Scientist: The covered surface is a patch of helices and loops, mixing charged and hydrophobic side chains, on a DNA-binding response regulator from Actinomycetota. The binder is a nanobody, numbered sequentially along its chain.

Target: MSVVLADDHNVIRTGLRALLEAEPDLRVIGEAADAAAAAKLAEDRRPDVLVLDLQMPGADPRRDIPRLRAAVPGTAIVVLTMQSDPRIARDLLRAGAAGFVLKQAADRNLGEAIRTAAAGGSYVDPRLGGEMAKLEADPLESLTDRELELLRLIAFGHTNREIGEQLFLSVRAIEVNRAKLLEKIGVETRPELVRFAIANRVIEPG

Starting binder: QVQLQESGGGLVQAGGSLRLSCAASGNIFRYRSYGWYRQAPGKEREFVAAINRYGKTAYADSVKGRFTISRDNAKNTVYLQMNSLKPEDTAVYYCASLSNNYWGQGTQVTVSS

Co-folded model of the target and the binder:
């Protein structure tokens, strides 16, 4: 796997290169010290992975990552940073980064992040991004507040009329919203919807 | 729809402790994830801590080991226990619902040296 390293700290970059080149399947084919040089080198050399420091001169990762993904779609981007904010990691992964590695842990984690990213996967530091990814993976987080209230009331066994009284909606509106909820969750029947609610602890059995 | 109201801010000496509370309205509190953010004068709002509905937590590195987020579903309340406070922790602290981007009005925390 070919790698370009972009980091403006020469000592850190030299150490990371040595660590990566000790791996028989990894080869560093270029280095850059600023965001413009990193982008040019990625376009010229088309590495399997670009390791990109957020804190280089000229870097704007929310802009840079989508542009690089468009210009060099065969290159996976692994972000390397001192930044520990899970929201920043989430935003950059949504922008198209394939990995997020803390500099403090790069000696342990960067090789795995590169291999995961080159294979089309997504890597985030286990202590930081794993927690954030679990927050995002919760099925109930995809529901609006109204959808979640509707699911709760259906799961408790309320009738459409009773739900309409509680939500200040007509029975017809409840029927429409119930059908939309079933479609969004990906189930076809009320028993399936109730099983979804139990599996996600909307109600407790019993 | 969801209303969030922070409380518990105040003036405290460096090394001291405060506990912030965030009361949430409505019937769906127990199913949602919440976070604390802070904003110091002249700075961008920054992440402090988050908790999901199962009680799993995440923290910013700057507060890890000193701050603890928790929740009480019976009281529809999220807490932030802040220990070993530093002047750098001075900010307005905001409670947020992470799913819906709802925010409280904030509570001031001031840490004097």
């Amino acid at each position: 796997m070919s790698v370009v390293l972009a980091d403006d700290h020469n000592v850190i970059r030299t150490g990371l290169r040595a660590l990566l080149e000790a791996e028989p399947d990894l080869r560093v084919i270029g280095e850059a010290a600023d965001a413009a040089a990193a982008a040019k080198l990625a376009e010229d050399r088309r590495p399997d992975v670009l390791v990109l420091d957020l804190q280089m001169p000229g870097a704007d990762p929310r802009r840079d990552i989508p542009r690089l993904r468009a210009a060099v779609p065969g290159t996976a981007i692994v972000v390397l940073t001192m930044q520990s904010d899970p929201r920043i990691a989430r935003d950059l992964l949504r922008a198209g980064a394939a990995g997020f590695v803390l500099k403090q842990a790069a000696d342990r984690n960067l090789g795995e992040a590169i291999r995961t990213a080159a294979a089309g996967g997504s890597y985030v530091d286990p202590r930081l991004g794993g927690e954030m990814a679990k927050l995002e993976a919760d099925p109930l987080e995809s529901l609006t507040d109204r959808e979640l209230e509707l699911l709760r009331l259906i799961a408790f066994g309320h009738t459409n009329r009773e739900i309409g009284e509680q939500l200040f909606l007509s029975v017809r509106a409840i029927e429409v919203n119930r059908a939309k909820l079933l479609e969004k969750i990906g189930v076809e029947t009320r028993p399936e919807l109730v099983r979804f609610a139990i599996a996600n602890r909307v109600i407790e059995p019993g | 729809q969801v209303q969030l109201q922070e409380s518990g801010g105040g003036l405290v000496q460096a090394g001291g402790s405060l506990r912030l509370s965030c009361a949430a309205s409505g019937n769906i509190f127990r199913y949602r994830s919440y976070g604390w953010y802070r904003q110091a004068p002249g700075k961008e709002r920054e992440f402090v801590a988050a908790i999901n509905r199962y009680g799993k937590t995440a923290y910013a590195d700057s507060v890890k080991g000193r701050f603890t987020i928790s929740r009480d579903n019976a009281k529809n309340t999220v807490y932030l226990q802040m220990n070993s406070l530093k002047p750098e922790d001075t900010a307005v602290y905001y409670c947020a619902s992470l799913s819906n981007n709802y925010w409280g009005q904030g509570t001031q925390v001031t840490v004097s040296s």

Colleague: Every structure and binding outcome here is predicted rather than measured. Each variant is compared with the parent, the best design so far.

Scientist: In CDR1, binder Arg32 forms a salt bridge with target Asp145, touches Leu148 and hydrogen-bonds to the Leu140 and Leu143 backbones. Binder Ser33 hydrogen-bonds to target Glu141. What does Arg32Tyr + Ser33Arg do?

Colleague: It is expected to hurt, so the parent stays. No reliable pose emerges. Losing those polar bonds may be why, but either edit could be responsible.

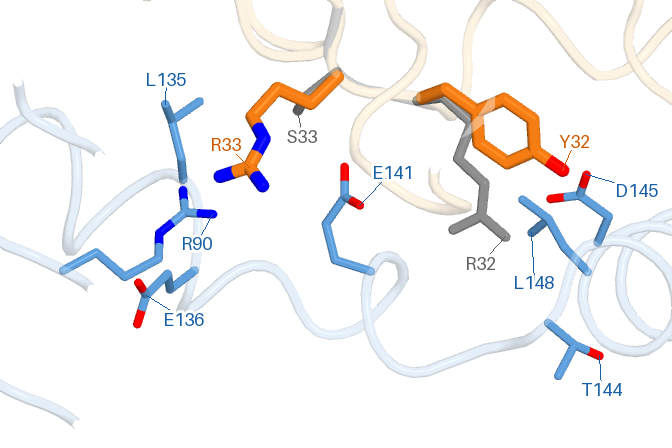
Arg32Tyr + Ser33Arg overlaid on the parent's pose near target Glu141 and Asp145, with old side chains gray, new ones orange and target residues blue. Throughout, dashed lines are the polar contacts of just the one model drawn; the description keeps to bonds found in a majority of the models.

Scientist: And Arg32Lys alone, keeping the charge that faces target Asp145?

Colleague: The modelled interaction gets weaker, and the binder's placement is uncertain. Lysine probably cannot reproduce the spread of hydrogen bonds from arginine's guanidinium group.

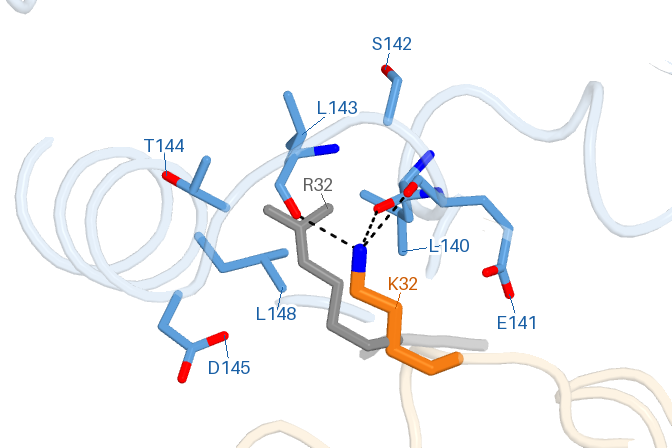
Arg32Lys beside target Leu140, Leu143 and Asp145.

Scientist: Binder Asn27 touches target Arg152, and Ser99 in CDR3 hydrogen-bonds to target Glu141. What about Asn27Glu + Ser99Ala?

Colleague: Predicted binding is about unchanged, and the parent stays. Glu27 still touches target Arg152, while Ala99 rests against Glu141. In the shifted pose, binder Arg32 gains a salt bridge to Glu141, perhaps offsetting the lost hydrogen bond.

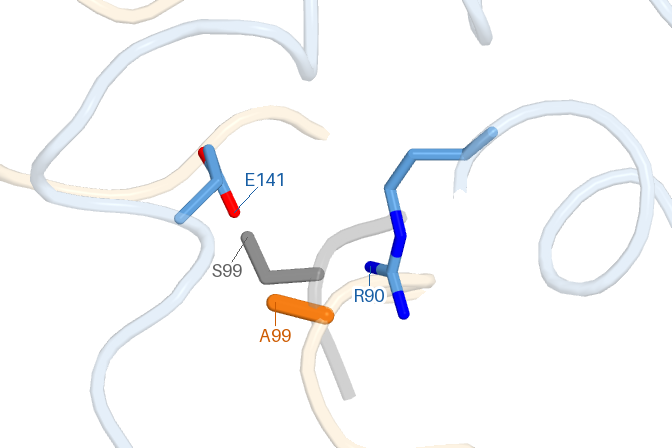
Ser99Ala near target Arg90 and Glu141, with the parent overlaid on the new pose.

Scientist: Binder Ile28 lies against target Asp145, Leu148 and Glu149. Binder Tyr31 contacts Leu140, Leu148, Arg152 and Val202, hydrogen-bonding to the Val202 backbone. How does Ile28Leu + Tyr31Phe fare?

Colleague: It is predicted to stabilize the complex and becomes the parent. The pose shifts, with Leu28 on target Asp145 and Leu148, and Phe31 keeping the ring's contacts without the hydrogen bond. This largely nonpolar patch seems not to need the hydroxyl, though neither edit can be credited alone.

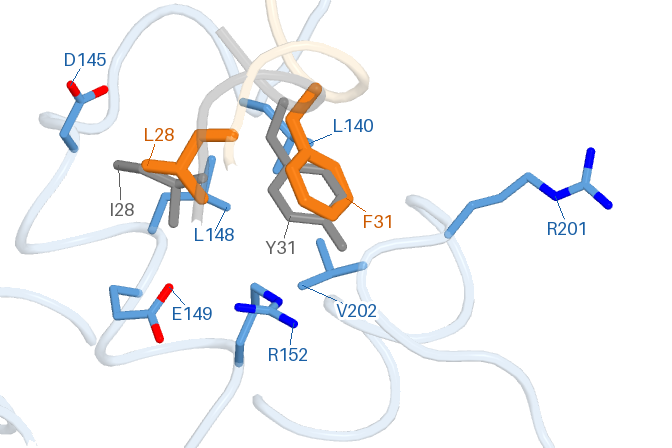
Ile28Leu + Tyr31Phe among target Asp145, Leu148, Arg152 and Val202.

Scientist: Binder Arg32 now also bonds to the target's Thr144 backbone. What does Arg32Lys do in this parent?

Colleague: It is expected to hurt, and yields no dependable pose. Charge alone again appears insufficient.

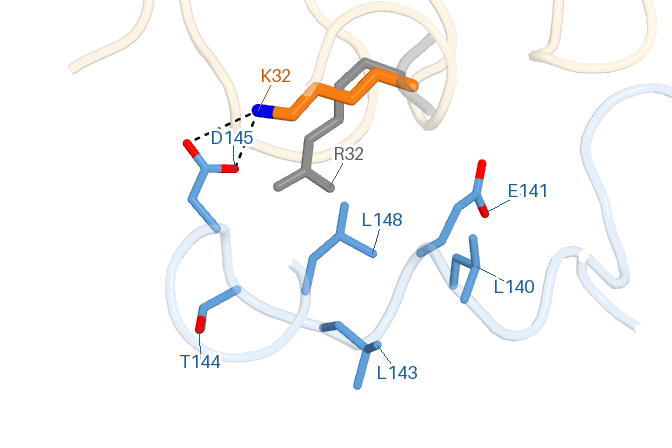
Arg32Lys near target Leu143, Thr144 and Asp145.

Scientist: What about Ser99Arg, where the serine touches and hydrogen-bonds to target Glu141?

Colleague: The modelled interaction gets stronger, and the edit is carried forward. Arg99 bonds to the Glu141 backbone, and a shift brings binder Phe47 and Ala50 onto target Met132. A long, positive side chain plausibly suits this acidic loop.

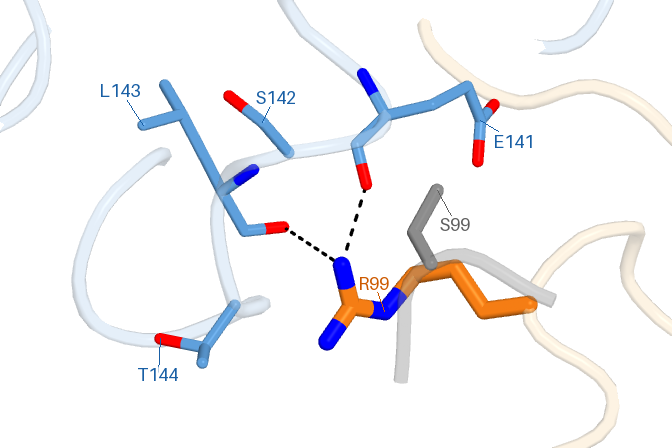
Ser99Arg beside target Glu141, Ser142 and Leu143.

Scientist: Arg53 in CDR2 pairs with target Asp138, touches Leu140 and hydrogen-bonds to Asn200. Binder Phe31 covers the patch around Leu148. And Phe31Ile + Arg53Tyr?

Colleague: That is predicted to destabilize the complex greatly, leaving the pose unresolved. Losing the ring at 31, the salt bridge at 53, or both could explain it.

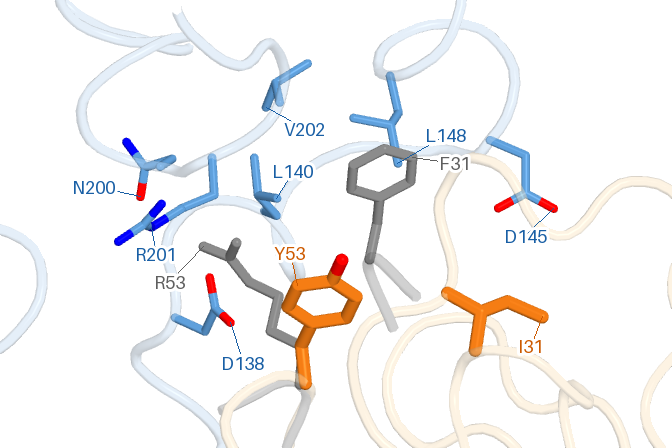
Phe31Ile + Arg53Tyr overlaid on the parent's pose near target Asp138, Leu148 and Asn200.

Scientist: Binder Leu28 touches target Asp145 and Leu148, and Arg99 holds the Glu141 backbone. Suppose both revert, with Leu28Ile + Arg99Ser?

Colleague: The modelled interaction gets much weaker, with no trustworthy placement. Only Phe31 still differs from the start, which suggests it depends on these other edits.

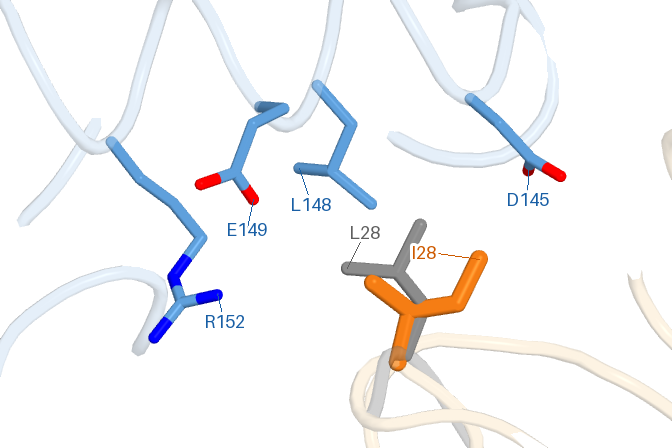
Leu28Ile overlaid on the parent's pose near target Asp145 and Leu148.

Scientist: Binder Leu98 nestles among target Met132, Leu135, Glu136 and Glu141. What of Arg32Lys + Leu98Phe, which also changes Asp145's partner?

Colleague: It is expected to hurt badly, and no clear pose forms. Lysine was already unfavorable, and phenylalanine may be too bulky at 98, though that is not isolated.

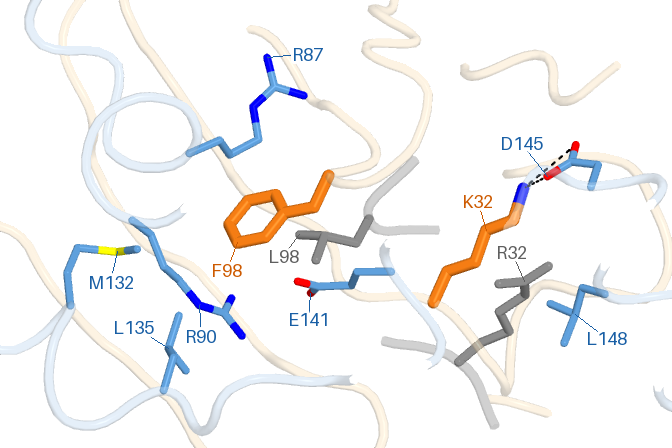
Arg32Lys + Leu98Phe near target Met132, Leu135 and Asp145.

Scientist: And Arg32Ala, trimming the side chain that reaches the target's loop backbone and Asp145?

Colleague: The complex is predicted to be far less stable, with the pose uncertain. The likely cause is that a methyl group offers neither the hydrogen bonds nor the salt bridge.

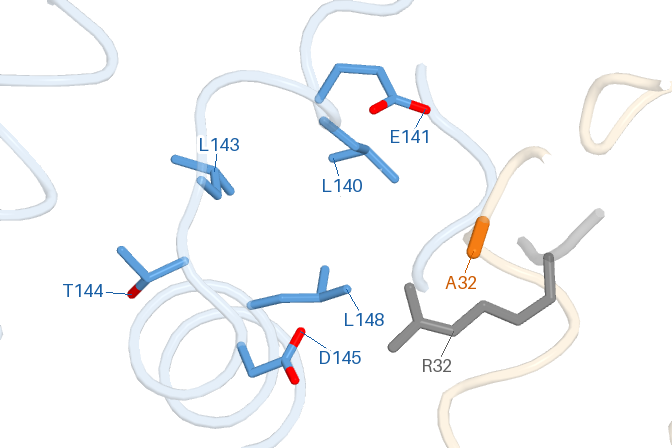
Arg32Ala beside target Leu140, Leu143, Thr144 and Asp145.

Scientist: Binder Leu28 and Phe31 both lean on target Leu148. What happens with Leu28Asn + Phe31Met?

Colleague: The modelled interaction weakens sharply, and the binder cannot be placed reliably. A polar amide and a flexible chain probably cover that patch less well.

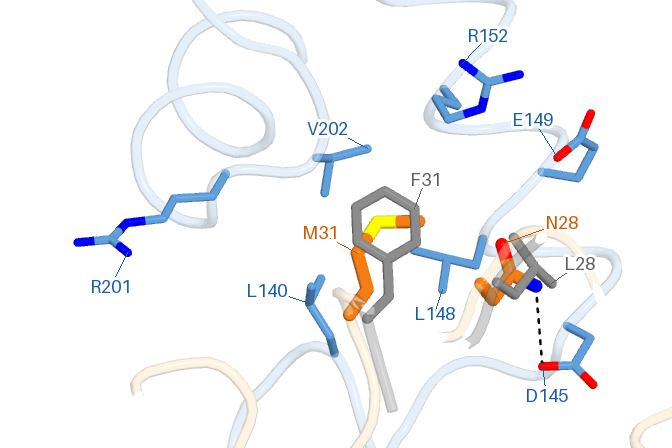
Leu28Asn + Phe31Met near target Leu148, Arg152 and Val202.

Scientist: How about Leu28Met + Ser33Thr, at the leucine on target Asp145 and Leu148 and the serine bonded to Glu141?

Colleague: The pair is expected to hurt. Met28 keeps those contacts and adds target Glu149, while Thr33 retains the hydrogen bonds, so the contacts don't explain the loss.

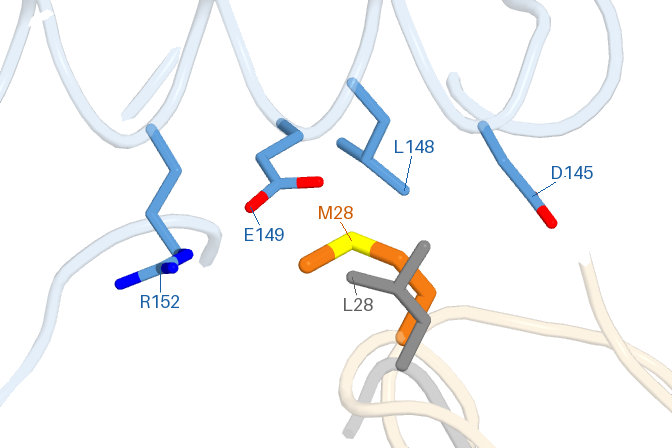
Leu28Met beside target Asp145, Leu148 and Glu149.

Scientist: Binder Lys56 only grazes target Leu135, while Arg99 bonds to the Glu141 backbone. What about Lys56Asn + Arg99Ser?

Colleague: It is predicted to destabilize the complex. Asn56 skims target Lys134 and Leu135, Ser99 bonds to Glu141, and binder Ala50 leaves Met132. Undoing the earlier arginine gain is a plausible cause, though Asn56 may contribute.

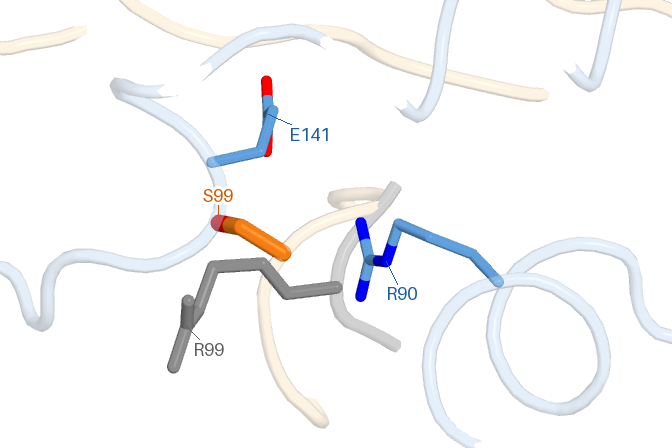
Arg99Ser near target Arg90 and Glu141, with the parent overlaid on the new pose.

Scientist: Binder Leu98 and Arg99 both meet target Glu141. What does Leu98Ile + Arg99Asp do?

Colleague: A much weaker modelled interaction results, without a settled pose. Aspartate may repel Glu141, and isoleucine's branching may fit poorly.

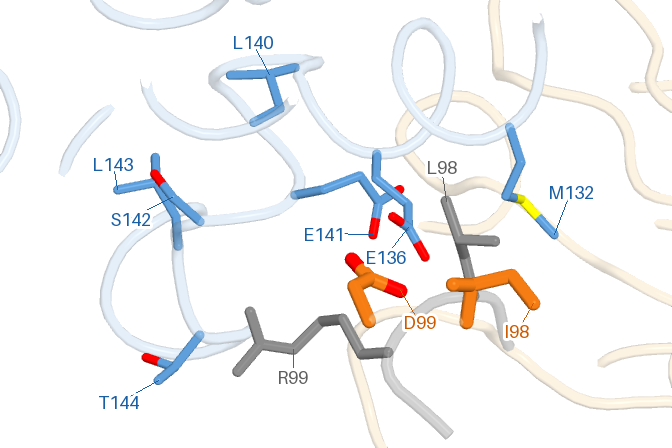
Leu98Ile + Arg99Asp overlaid on the parent's pose near target Met132, Glu136 and Glu141.

Scientist: And Leu98Met + Arg99Leu, starting from those same contacts?

Colleague: That is expected to hurt greatly. The pose moves: Met98 trades the target's Met132 patch for its Arg87, and Leu99 touches Glu141 without a hydrogen bond. Binder Phe47 and Ala50 also leave Met132, and the new contacts apparently don't compensate.

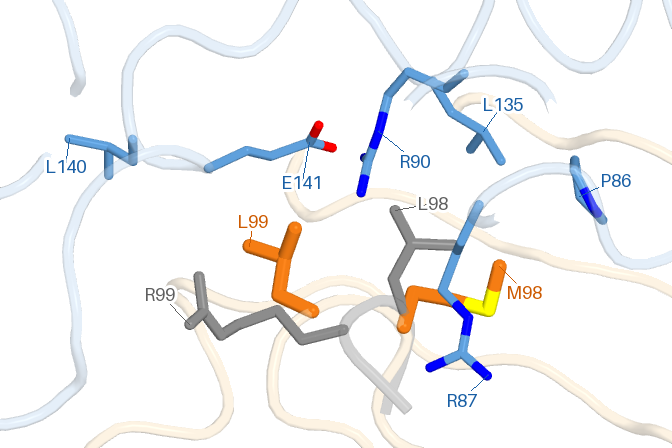
Leu98Met + Arg99Leu near target Arg87 and Glu141, with the parent overlaid on the new pose.

Scientist: What of Arg32Val + Lys56Leu, replacing target Asp145's partner and the lysine brushing Leu135?

Colleague: It is predicted to destabilize the complex severely, and no credible pose appears. Valine cannot make arginine's polar bonds, which fits the other losses at 32. The effect of Leu56 can't be separated.

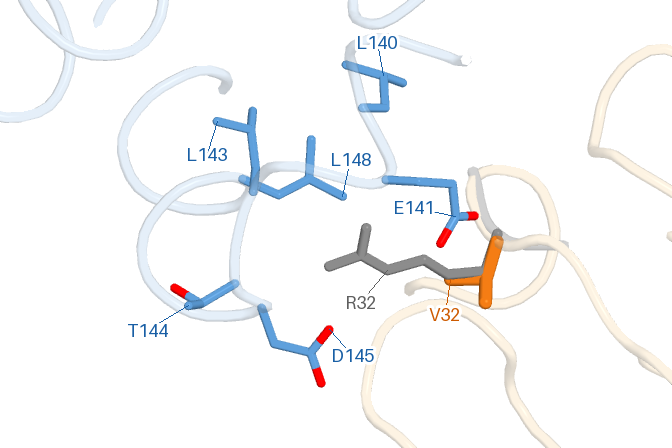
Arg32Val overlaid on the parent's pose near target Leu143 and Asp145.

Scientist: Binder Tyr54 lightly contacts target Asp138, Ala199, Asn200 and Arg201. How does Tyr54Asn + Arg99Lys fare, also changing the arginine on Glu141's backbone?

Colleague: The modelled interaction gets far weaker. Yet Asn54 hydrogen-bonds to target Arg201, and Lys99 keeps the backbone bond. Binder Tyr102 loses its bond to target Asp145, but others form, so the contacts don't account for so large a drop.

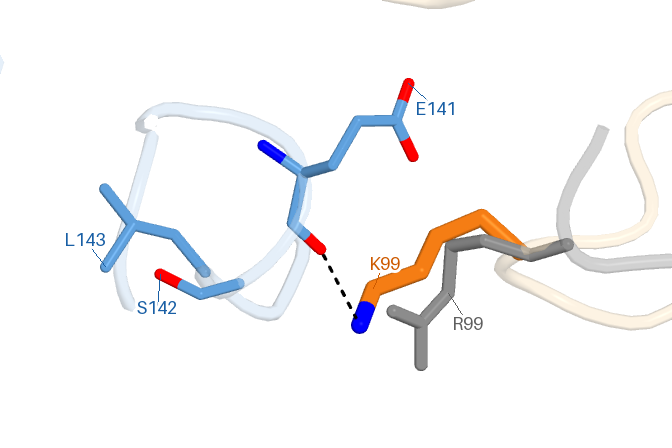
Arg99Lys near target Glu141, Ser142 and Leu143, with the parent overlaid on the new pose.

Scientist: Binder Asn100 and Asn101 have no consistent target contact in this parent. What about Asn100Arg + Asn101Asp?

Colleague: It is expected to help, and both edits are kept. Arg100 finds no lasting partner, and Asp101 sits near the like-charged target Asp145. Binder Tyr102 now rests against Asp145, while Phe31 leaves target Leu140. These contacts offer no clear explanation, though the edits might reshape CDR3.

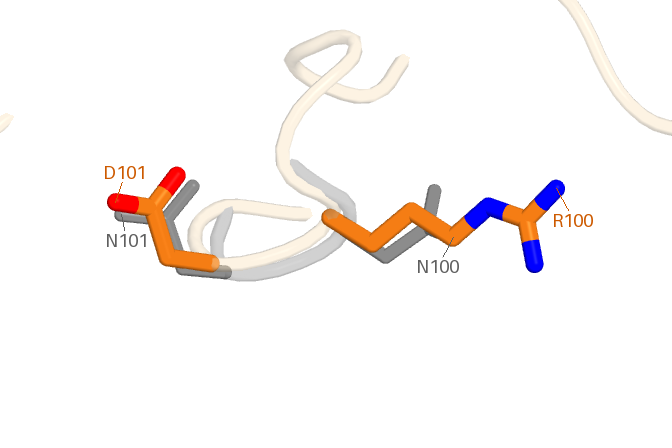
Asn100Arg + Asn101Asp, with no target residue close enough to be drawn.

Scientist: Which design is best overall?

Colleague: The one carrying Ile28Leu + Tyr31Phe + Ser99Arg + Asn100Arg + Asn101Asp. Its modelled interaction is far stronger than the starting binder's, with moderate confidence in the interface.

Final binder: QVQLQESGGGLVQAGGSLRLSCAASGNLFRFRSYGWYRQAPGKEREFVAAINRYGKTAYADSVKGRFTISRDNAKNTVYLQMNSLKPEDTAVYYCASLRRDYWGQGTQVTVSS

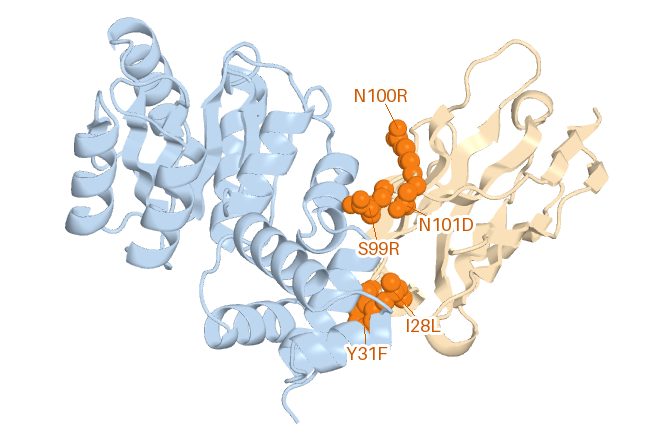
The final complex, with the target pale blue, the binder pale orange and side chains that differ from the start as orange spheres.

Scientist: So what does this target want from a binder?

Colleague: The predictions favor arginines along its acidic loop. Binder Arg32 combines backbone hydrogen bonds with a salt bridge to target Asp145, and Arg99 reaches the target's Glu141 and Leu143 backbones. Single edits support both.

Paired edits, which are less decisive, favor hydrophobic packing alongside: binder Leu28 and aromatic Phe31 around target Leu148, and Leu98 against target Met132 and Leu135. They also favor keeping the binder's small Ser33 at target Glu141 and its positive Arg53 at Asp138, and adding Arg100 with Asp101.

The predictions argue against replacing Arg32, even with lysine, and against variants that lose the ring at 31, the leucine at 98 or the arginine at 99. A similar charge or hydrophobicity is no guarantee here, where shape and hydrogen-bond geometry appear to matter too.